An antibody Fv against a Caudoviricetes tail assembly chaperone

The binder covers a largely helical surface of the tail assembly chaperone from Caudoviricetes, where exposed aromatic and aliphatic side chains lie among acidic ones. Every structure and outcome described here is computed, and none is measured.

Target sequence: MKITKVSALSGKTNEMDLDITEDRLLAWQNAADDDPNRFVQHAFPDLTDDEREFLITGVTQEEWDATFPPEEEDMDEADWVGR

Starting Fv: VH: QVQLVQSGAEVKKPGSSVKVSCKASGYAFTIQWFHWVRQAPGQGLEWIGYIYLYNGEIEYNQKFKDKATITADESTNTAYMELSSLRSEDTAVYYCARSMFGKYYWGQGTLVTVSS VL: DIQMTQSPSTLSASVGDRVTITCSASSSVYSVHWYQQKPGKAPKLLIYTTSKLMSGVPARFSGSGSGTEFTLTISSLQPDDFATYYCHQYHNGRMTFGQGTKVEVK

Folding the sequences together gives this model.
């Protein structure tokens, strides 16, 4: 389903298409304080780190990397990664 | 540019406690996952727990649930781990690590020596 | 907890050798991370999410695998690569490490 959230980093509205059902999303959002599934990593172990972070903060990896660019030594990685 | 600077080495007596600090610079402190990991001399890495300040989430390895207490101070961008009831088996280097999007960055480590 | 078992525990190799380290999980995991550690230093992340290289890591390092079986490969071992390597998994909020593989001079 498509999920829309305001980013905790930029304040911009971001959208991500996640392979989850609305029922799973609501179950996580409504989890009791003593339910281990209140934590995103327990509720959605099948999602990536990027997808789980989006559900919490609305921050994307692209947005994060643009705000906190790699150090100068990372130029060697960028040079060969694009090959 | 992420830098994690940990507090200095500690020598402690059995039964005492120690609080290790991990200061982060240059990044949004509350939007990062902070882990604590230990390494006993000549041994592998052992996860203790994490804190995520954005939603107040803290989780411990069950082995360390009664040993370690993880906290943080947003005003100083510092994560803390307190170890209680120290024993000689708790002698190790204690690392903090922060993660975001599967990438892990580690502090320099803090040697805690518990002499019997 | 998911146990991570590395093979071999110690590996003797020469510069130029192809080195392969295996990490086996006791049950299926989403992904594995690989670290290099030298004596007296913190672990350094090489590969995250099974196959993605960290910034500045040489192309001779690669990772692959899925489910319960994962590998780290060094295509042509260099002098700087003699170190201990750890695999690491994160699943259901829990983090576990393999016991380590020491790569030493033959």
């Amino acid at each position: 389903m498509k999920i829309t959230k305001v980013s905790a980093l930029s304040g911009k509205t971001n959208e991500m298409d996640l392979d989850i059902t609305e029922d799973r999303l609501l179950a996580w959002q409504n989890a009791a304080d003593d339910d281990p599934n209140r934590f995103v990593q327990h509720a959605f172990p099948d999602l990536t780190d990027d997808e789980r972070e989006f559900l919490i903060t609305g921050v994307t990896q692209e947005e994060w990397d643009a705000t906190f660019p790699p150090e100068e030594e990372d130029m060697d990685e960028a040079d060969w990664v694009g090959r | 540019q992420v830098q994690l600077v940990q507090s200095g080495a500690e020598v402690k007596k059995p039964g005492s406690s120690v609080k290790v600090s991990c200061k982060a610079s240059g990044y949004a402190f509350t939007i990062q996952w902070f882990h604590w990991v230990r390494q006993a001399p000549g041994q592998g890495l052992e996860w203790i727990g994490y804190i995520y300040l954005y939603n107040g989430e803290i989780e411990y390895n069950q082995k360390f649930k009664d040993k370690a207490t993880i906290t943080a101070d947003e005003s100083t961008n510092t994560a803390y781990m307190e170890l209680s009831s120290l024993r000689s088996e708790d002698t190790a280097v204690y690392y903090c690590a922060r993660s975001m999007f599967g990438k892990y960055y580690w502090g320099q480590g803090t040697l805690v020596t518990v002499s019997s | 907890d998911i146990q991570m078992t590395q093979s071999p525990s110690t590996l003797s190799a020469s510069v130029g050798d192809r080195v392969t380290i295996t990490c086996s999980a006791s049950s299926s995991v989403y992904s594995v991370h690989w670290y290099q550690q030298k004596p007296g230093k913190a672990p350094k992340l090489l590969i995250y999410t099974t196959s993605k290289l960290m910034s500045g890591v040489p192309a001779r390092f690669s990772g692959s695998g899925s489910g319960t079986e994962f590998t780290l490969t060094i295509s042509s071992l260099q002098p700087d690569d003699f170190a201990t390597y750890y695999c690491h998994q994160y699943h259901n909020g829990r983090m576990t490490f393999g016991q380590g593989t020491k790569v030493e001079v033959k």

Numbering runs sequentially along each chain, without a standard antibody scheme. Initially, heavy-chain CDR-H1 lies against target Trp64 and Phe68, and CDR-H2 against Phe39, Gln41 and Ile56. In CDR-H3, Phe101 nestles among target Asp50, Glu53, Val59, Thr60, Gln61 and Trp64. The light chain reaches target Gln41 and Thr48. Each trial mutates the parent, the best design so far, and its mutations are kept only if it outperforms that parent.

Trial 1 makes heavy-chain Y54F+K103R and light-chain Y90D, and predicted recognition of the target improves. Phe54 keeps the tyrosine's contacts with target Ala8, Ile56 and Thr57, so the hydroxyl seems dispensable. In CDR-H3, Lys103 only grazed the target, whereas Arg103 forms a salt bridge with its Asp65. Light-chain Asp90 gives up packing on target Gln41 and sits near the like charge of Asp49, while neighbouring His91 gains a hydrogen bond to the target's Pro45 backbone. The new bonds plausibly outweigh the repulsion. This becomes the parent.

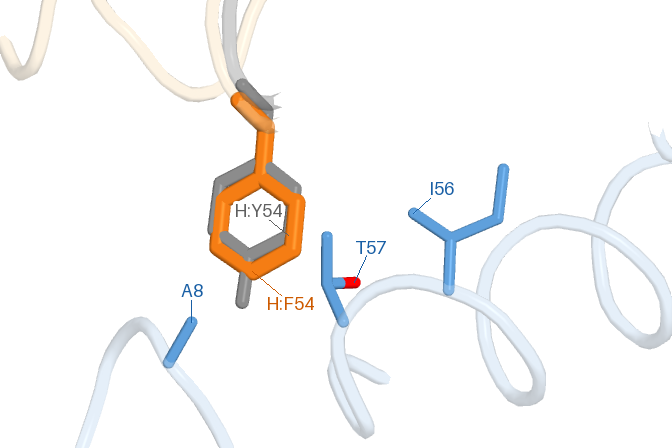
Heavy-chain Y54F beside target Ala8, Ile56 and Thr57, with the old side chain gray, the new one orange and target residues blue. These views use one predicted model apiece and draw its polar contacts as dashes; the discussion ignores those that don't recur across predictions.

Carrying heavy-chain E57D+R103I and light-chain Y30V in trial 2, the modelled complex appears far less stable than the parent's. No reliable pose emerges. Isoleucine cannot replace Arg103's salt bridge, a possible cause, but the side chains facing target Phe39 and Thr48 also shrink.

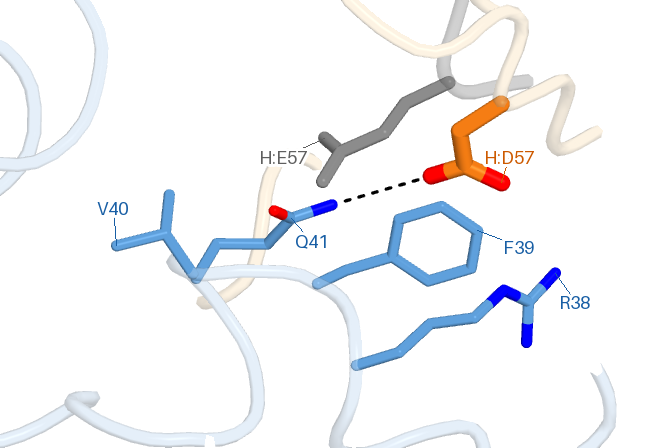
Heavy-chain E57D with target Arg38, Phe39, Val40 and Gln41.

In trial 3, the variant with heavy-chain Y50G+R98K and light-chain D90Q is predicted to associate far less readily. Gln90 replaces the repulsion from target Asp49 with a hydrogen bond, but Gly50 loses the tyrosine's bond to target Gln41, and the Fv binds in a different pose. Position 98 makes no lasting contact either way. Removing a large ring may undermine the binding surface.

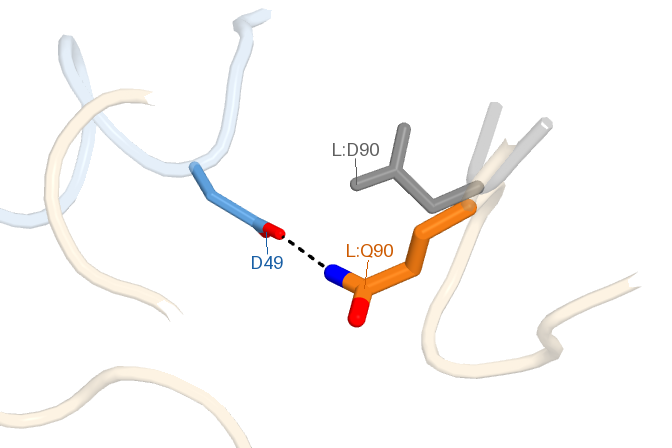
Light-chain D90Q near target Asp49, with the old binder superimposed on the new pose.

Introducing heavy-chain Y27F+R103S in trial 4 sharply lowers predicted affinity. Phe27 keeps target Phe68 and adds Trp64, but Ser103 loses the salt bridge. The pose shifts, with heavy-chain Ile31 leaving target Leu9 and Glu57 pairing with target Arg38. Arg103 may help hold the Fv in position.

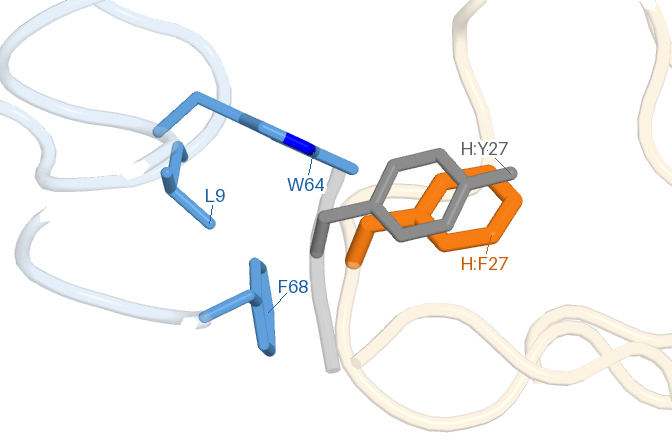
Heavy-chain Y27F with target Leu9, Trp64 and Phe68, the old binder superimposed on the new pose.

With heavy-chain G26L+F101Q and light-chain N92H in trial 5, predicted recognition deteriorates severely, and the Fv finds no dependable placement. Gly26 and Asn92 had little or no target contact, whereas Phe101 was deeply engaged. Trading its ring for a flexible polar amide is the likeliest cause.

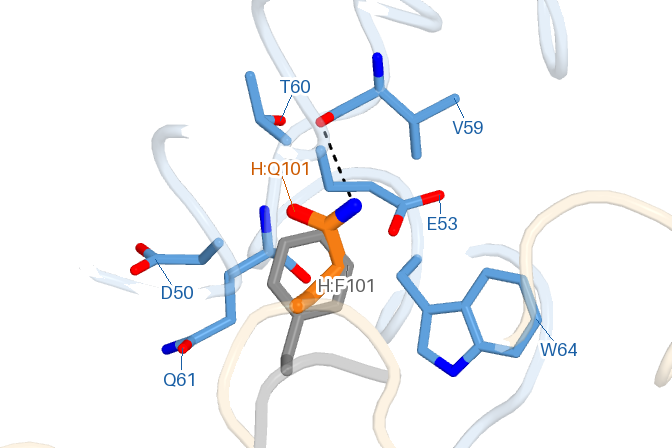
Heavy-chain F101Q with target Asp50, Glu53, Val59, Thr60, Gln61 and Trp64.

Carrying heavy-chain E57D and light-chain N92T in trial 6, the modelled complex appears more stable. Asp57 still rests on target Phe39, and Thr92, like the asparagine, only brushes Gln41 and His42, so the contacts do not explain the gain. This becomes the parent, and it suggests that E57D alone does not account for trial 2.

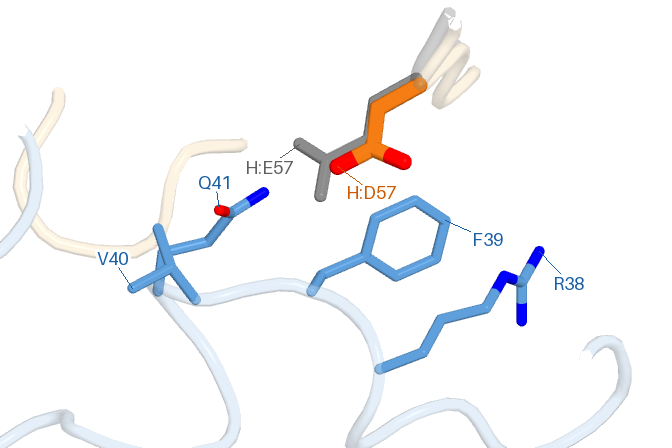
Heavy-chain E57D beside target Arg38, Phe39, Val40 and Gln41.

In trial 7, the variant with heavy-chain N55D and light-chain G93M is expected to associate much less readily. Asp55 moves from the edge of target Ile56 onto Phe39, and Met93 grazes Asp49 instead of Gln41. As the pose shifts, heavy-chain Trp33 and Tyr52 lose packing on target Ile56 and Glu53, respectively. Added charge or bulk may displace these central rings.

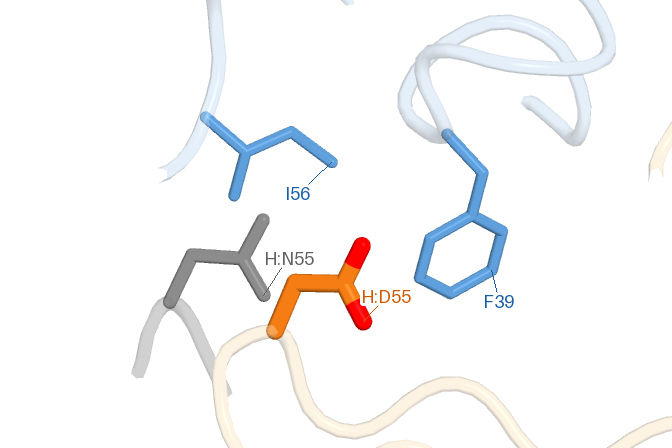
Heavy-chain N55D with target Phe39 and Ile56.

Introducing heavy-chain A28T+Q32H and light-chain H91S in trial 8 greatly lowers predicted affinity. Ala28 lay against target Trp64 and Phe68, but the branched, polar threonine holds neither. His32 keeps the glutamine's contact with Trp64. Ser91 retains a backbone hydrogen bond to target Arg52 but loses the histidine's packing there and its bond to Pro45. Either chain could be responsible.

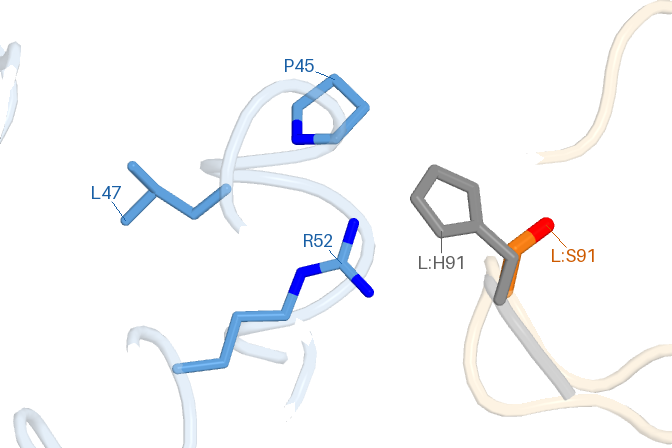
Light-chain H91S with target Pro45, Leu47 and Arg52.

Trial 9 makes heavy-chain Y52L and light-chain Y30V+H91S+G93S, and predicted recognition improves. In CDR-L1, Val30 packs along target Asp46, Leu47 and Thr48, where tyrosine reached only Thr48. Leu52 keeps target Ile56 but releases Glu53, which now bonds to the heavy-chain Phe101 backbone and packs against Trp33 instead of bonding to it. Heavy-chain Ile31 gains target Thr57, while Glu59 loses its bonds to Gln41 and His42. Ser91 behaves as before and Ser93 remains peripheral.

Smaller side chains may let the surfaces fit more closely. Since H91S and Y30V are tolerated here, suspicion in trials 8 and 2 leans toward their companions. This becomes the parent.

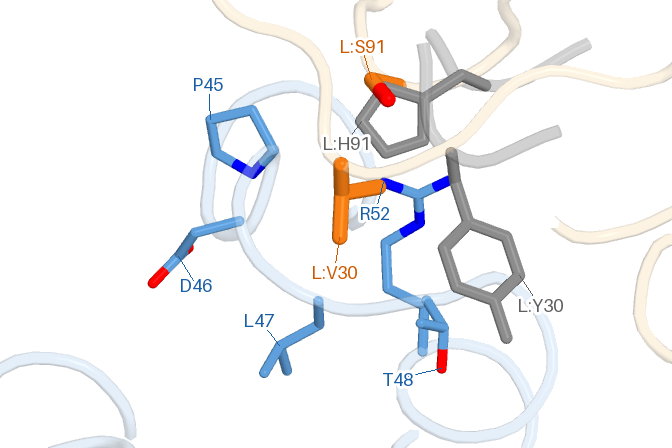
Light-chain Y30V+H91S with target Pro45, Asp46, Leu47, Thr48 and Arg52.

Carrying light-chain T49E+S93T in trial 10, the modelled complex appears much less stable. Thr93 makes firmer contact with target His42, but Glu49, replacing a threonine that stood clear, brings negative charge beside target Asp49 and Asp50. Light-chain His33 loses its hydrogen bond to Asp49, and the heavy-chain Phe101 backbone its bond to Glu53. Repulsion is a reasonable explanation.

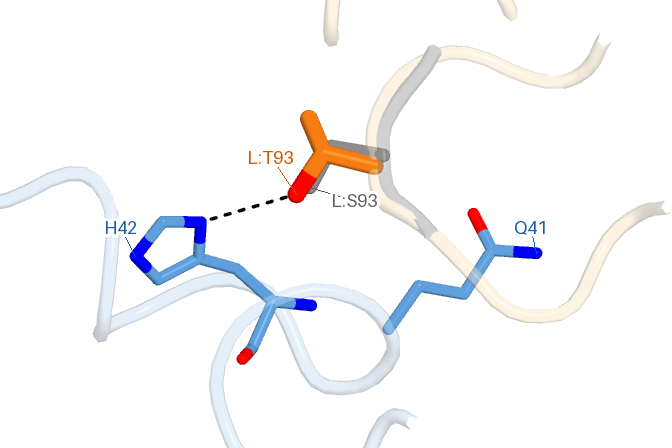
Light-chain S93T with target Gln41 and His42.

In trial 11, the variant with heavy-chain Y27I+I31S and light-chain V30M+D90N is predicted to associate far less readily. Asn90 removes a repulsion and bonds to target Gln41, but Met30 drops Thr48. In CDR-H1, Ile27 leaves target Phe68, Ser31 gives up Leu9 and Trp64, and Ala28 and Gln32 also lose Trp64. This lost nonpolar packing probably dominates.

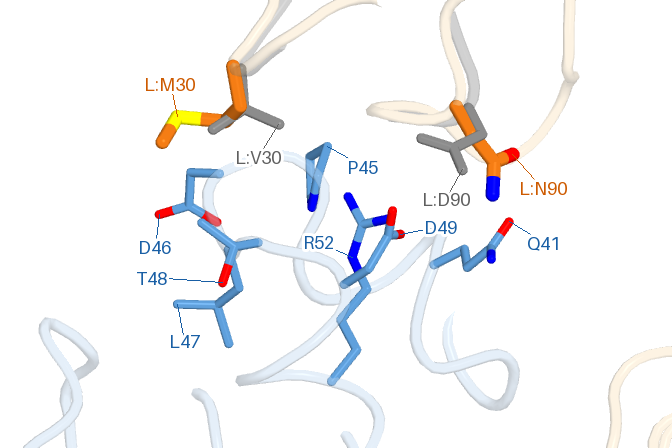
Light-chain V30M+D90N with target Gln41, Pro45, Asp46, Leu47, Thr48, Asp49 and Arg52.

Introducing heavy-chain D57Q+M100Y+F101Y and light-chain S93L in trial 12 steeply lowers predicted affinity, leaving no trustworthy pose. Met100 and Phe101 both lay against target Trp64, and two tyrosines may overcrowd that site, although the other mutations could contribute.

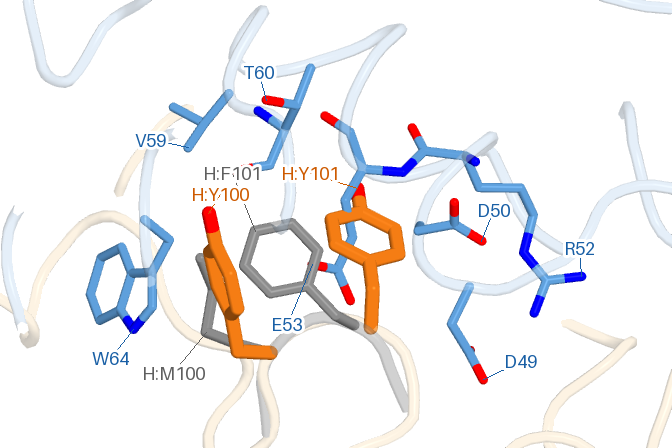
Heavy-chain M100Y+F101Y with target Asp49, Asp50, Arg52, Glu53, Val59, Thr60 and Trp64, the variant superimposed on the parent's pose.

With heavy-chain Q32H+R98Y and light-chain S91T in trial 13, predicted recognition deteriorates greatly. His32 stays on target Trp64, which Tyr98 now grazes, and Thr91 trades the backbone bond to Arg52 for contact with His42. The pose shifts, pulling heavy-chain Ile31, Trp33 and Leu52 off target Thr57, Glu53 and Ile56. New contacts at the heavy chain's amino terminus apparently cannot compensate.

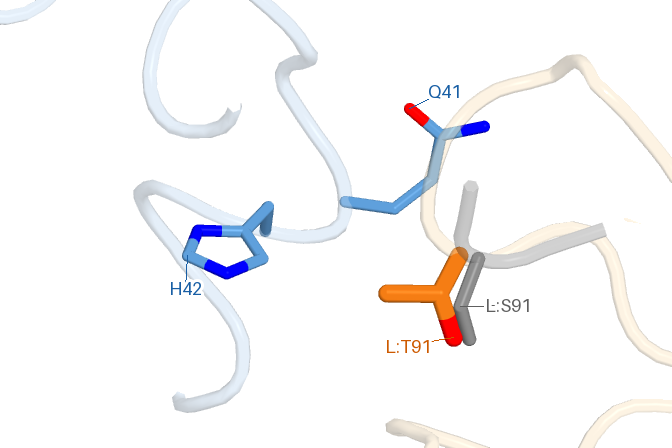
Light-chain S91T with target Gln41 and His42, the old binder superimposed on the new pose.

Carrying heavy-chain Y27N+E59W and light-chain M95H in trial 14, the modelled complex appears about as stable as the parent's. Asn27 and Trp59 keep their predecessors' contacts with target Phe68 and Phe39, His95 loses a faint touch on Gln41, and heavy-chain Asp57 gains a salt bridge with target Arg38. These positions seem tolerant, unless effects cancel. The parent stays.

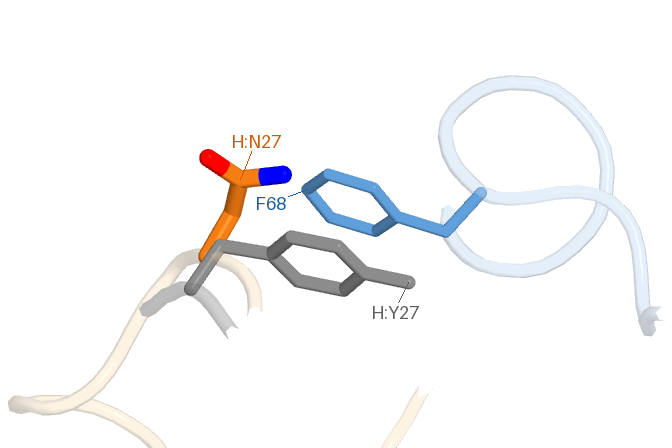
Heavy-chain Y27N beside target Phe68.

In trial 15, the variant with heavy-chain Y27L+G102P and light-chain Y48V is expected to associate far less readily. Its placement is uncertain. Proline may distort CDR-H3 immediately beside Phe101, and valine cannot make the hydrogen bond from framework Tyr48 to target Gln61. Leucine also replaces the ring facing target Phe68.

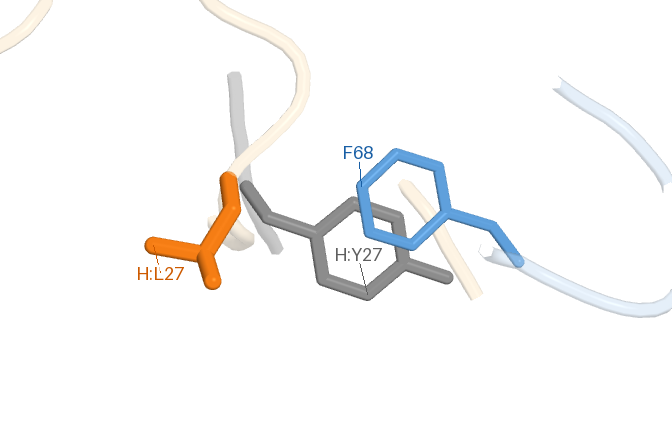
Heavy-chain Y27L with target Phe68, the variant superimposed on the parent's pose.

Introducing heavy-chain Y50H and light-chain V30I+Y48T in trial 16 lowers predicted affinity. His50 remains marginal, Ile30 only skims the target loop that valine packed against, and Thr48 loses the bond to target Gln61. The bonds from light-chain His33 and the heavy-chain Phe101 backbone also disappear. Several small losses may add up.

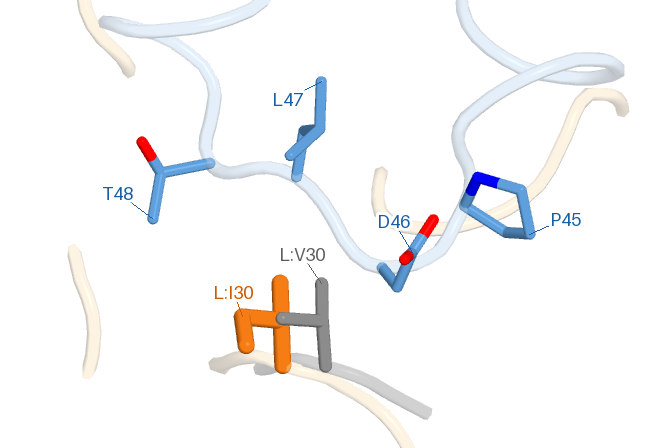
Light-chain V30I with target Pro45, Asp46, Leu47 and Thr48.

With heavy-chain F54L+R103S in trial 17, predicted recognition deteriorates sharply. Leu54 keeps all the phenylalanine's partners, but Ser103 loses target Gln61 and Asp65. Light-chain Tyr48 also releases Gln61, and heavy-chain Ile31 releases Thr57. As in trial 4, losing the arginine is the likelier cause, though it is never tested alone.

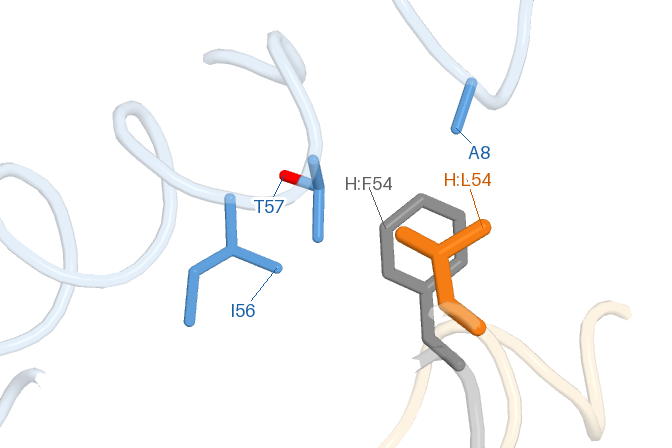
Heavy-chain F54L with target Ala8, Ile56 and Thr57.

The best design is that of trial 9, carrying heavy-chain Y52L+Y54F+E57D+K103R and light-chain Y30V+Y90D+H91S+N92T+G93S. It is predicted to bind far better than the start, with a confidently modelled interface.

Final Fv: VH: QVQLVQSGAEVKKPGSSVKVSCKASGYAFTIQWFHWVRQAPGQGLEWIGYILLFNGDIEYNQKFKDKATITADESTNTAYMELSSLRSEDTAVYYCARSMFGRYYWGQGTLVTVSS VL: DIQMTQSPSTLSASVGDRVTITCSASSSVVSVHWYQQKPGKAPKLLIYTTSKLMSGVPARFSGSGSGTEFTLTISSLQPDDFATYYCHQDSTSRMTFGQGTKVEVK

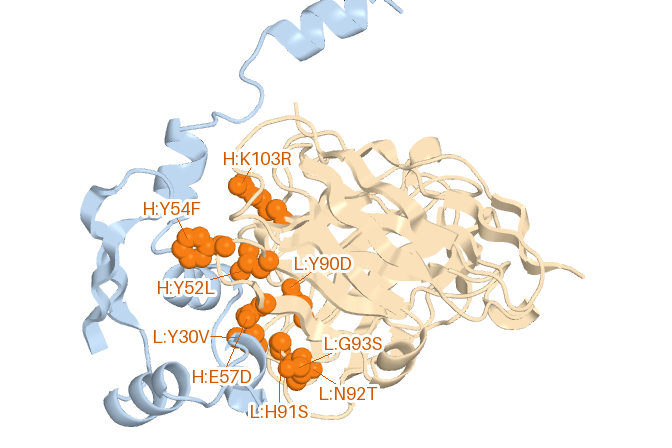
The final complex, with the target pale blue, the binder pale orange and side chains that differ from the start as orange spheres.

Because mutations come in groups, what this target wants from a binder is inferred. The predictions favor nonpolar packing around target Trp64 from heavy-chain Ala28, Ile31, Met100 and especially Phe101, with Trp33 against Glu53 and the hydrophobic Leu52 and Phe54 against Ile56. They favor arginine at heavy-chain 103 to pair with target Asp65. On the light chain, they favor a compact valine at 30 along the target's Asp46 to Thr48 loop, and hydrogen bonds from Tyr48 to Gln61, His33 to Asp49 and the backbone at 90 and 91 to Arg52.

They disfavor polar replacements in the nonpolar core, bulk or proline around heavy-chain Phe101, and glycine at heavy-chain 50. Further negative charge facing target Asp49 and Asp50 also looks costly, although light-chain Asp90 is tolerated nearby. Above all, the predictions favor preserving the central contacts, since variants that shift the pose fare badly even when they gain contacts elsewhere.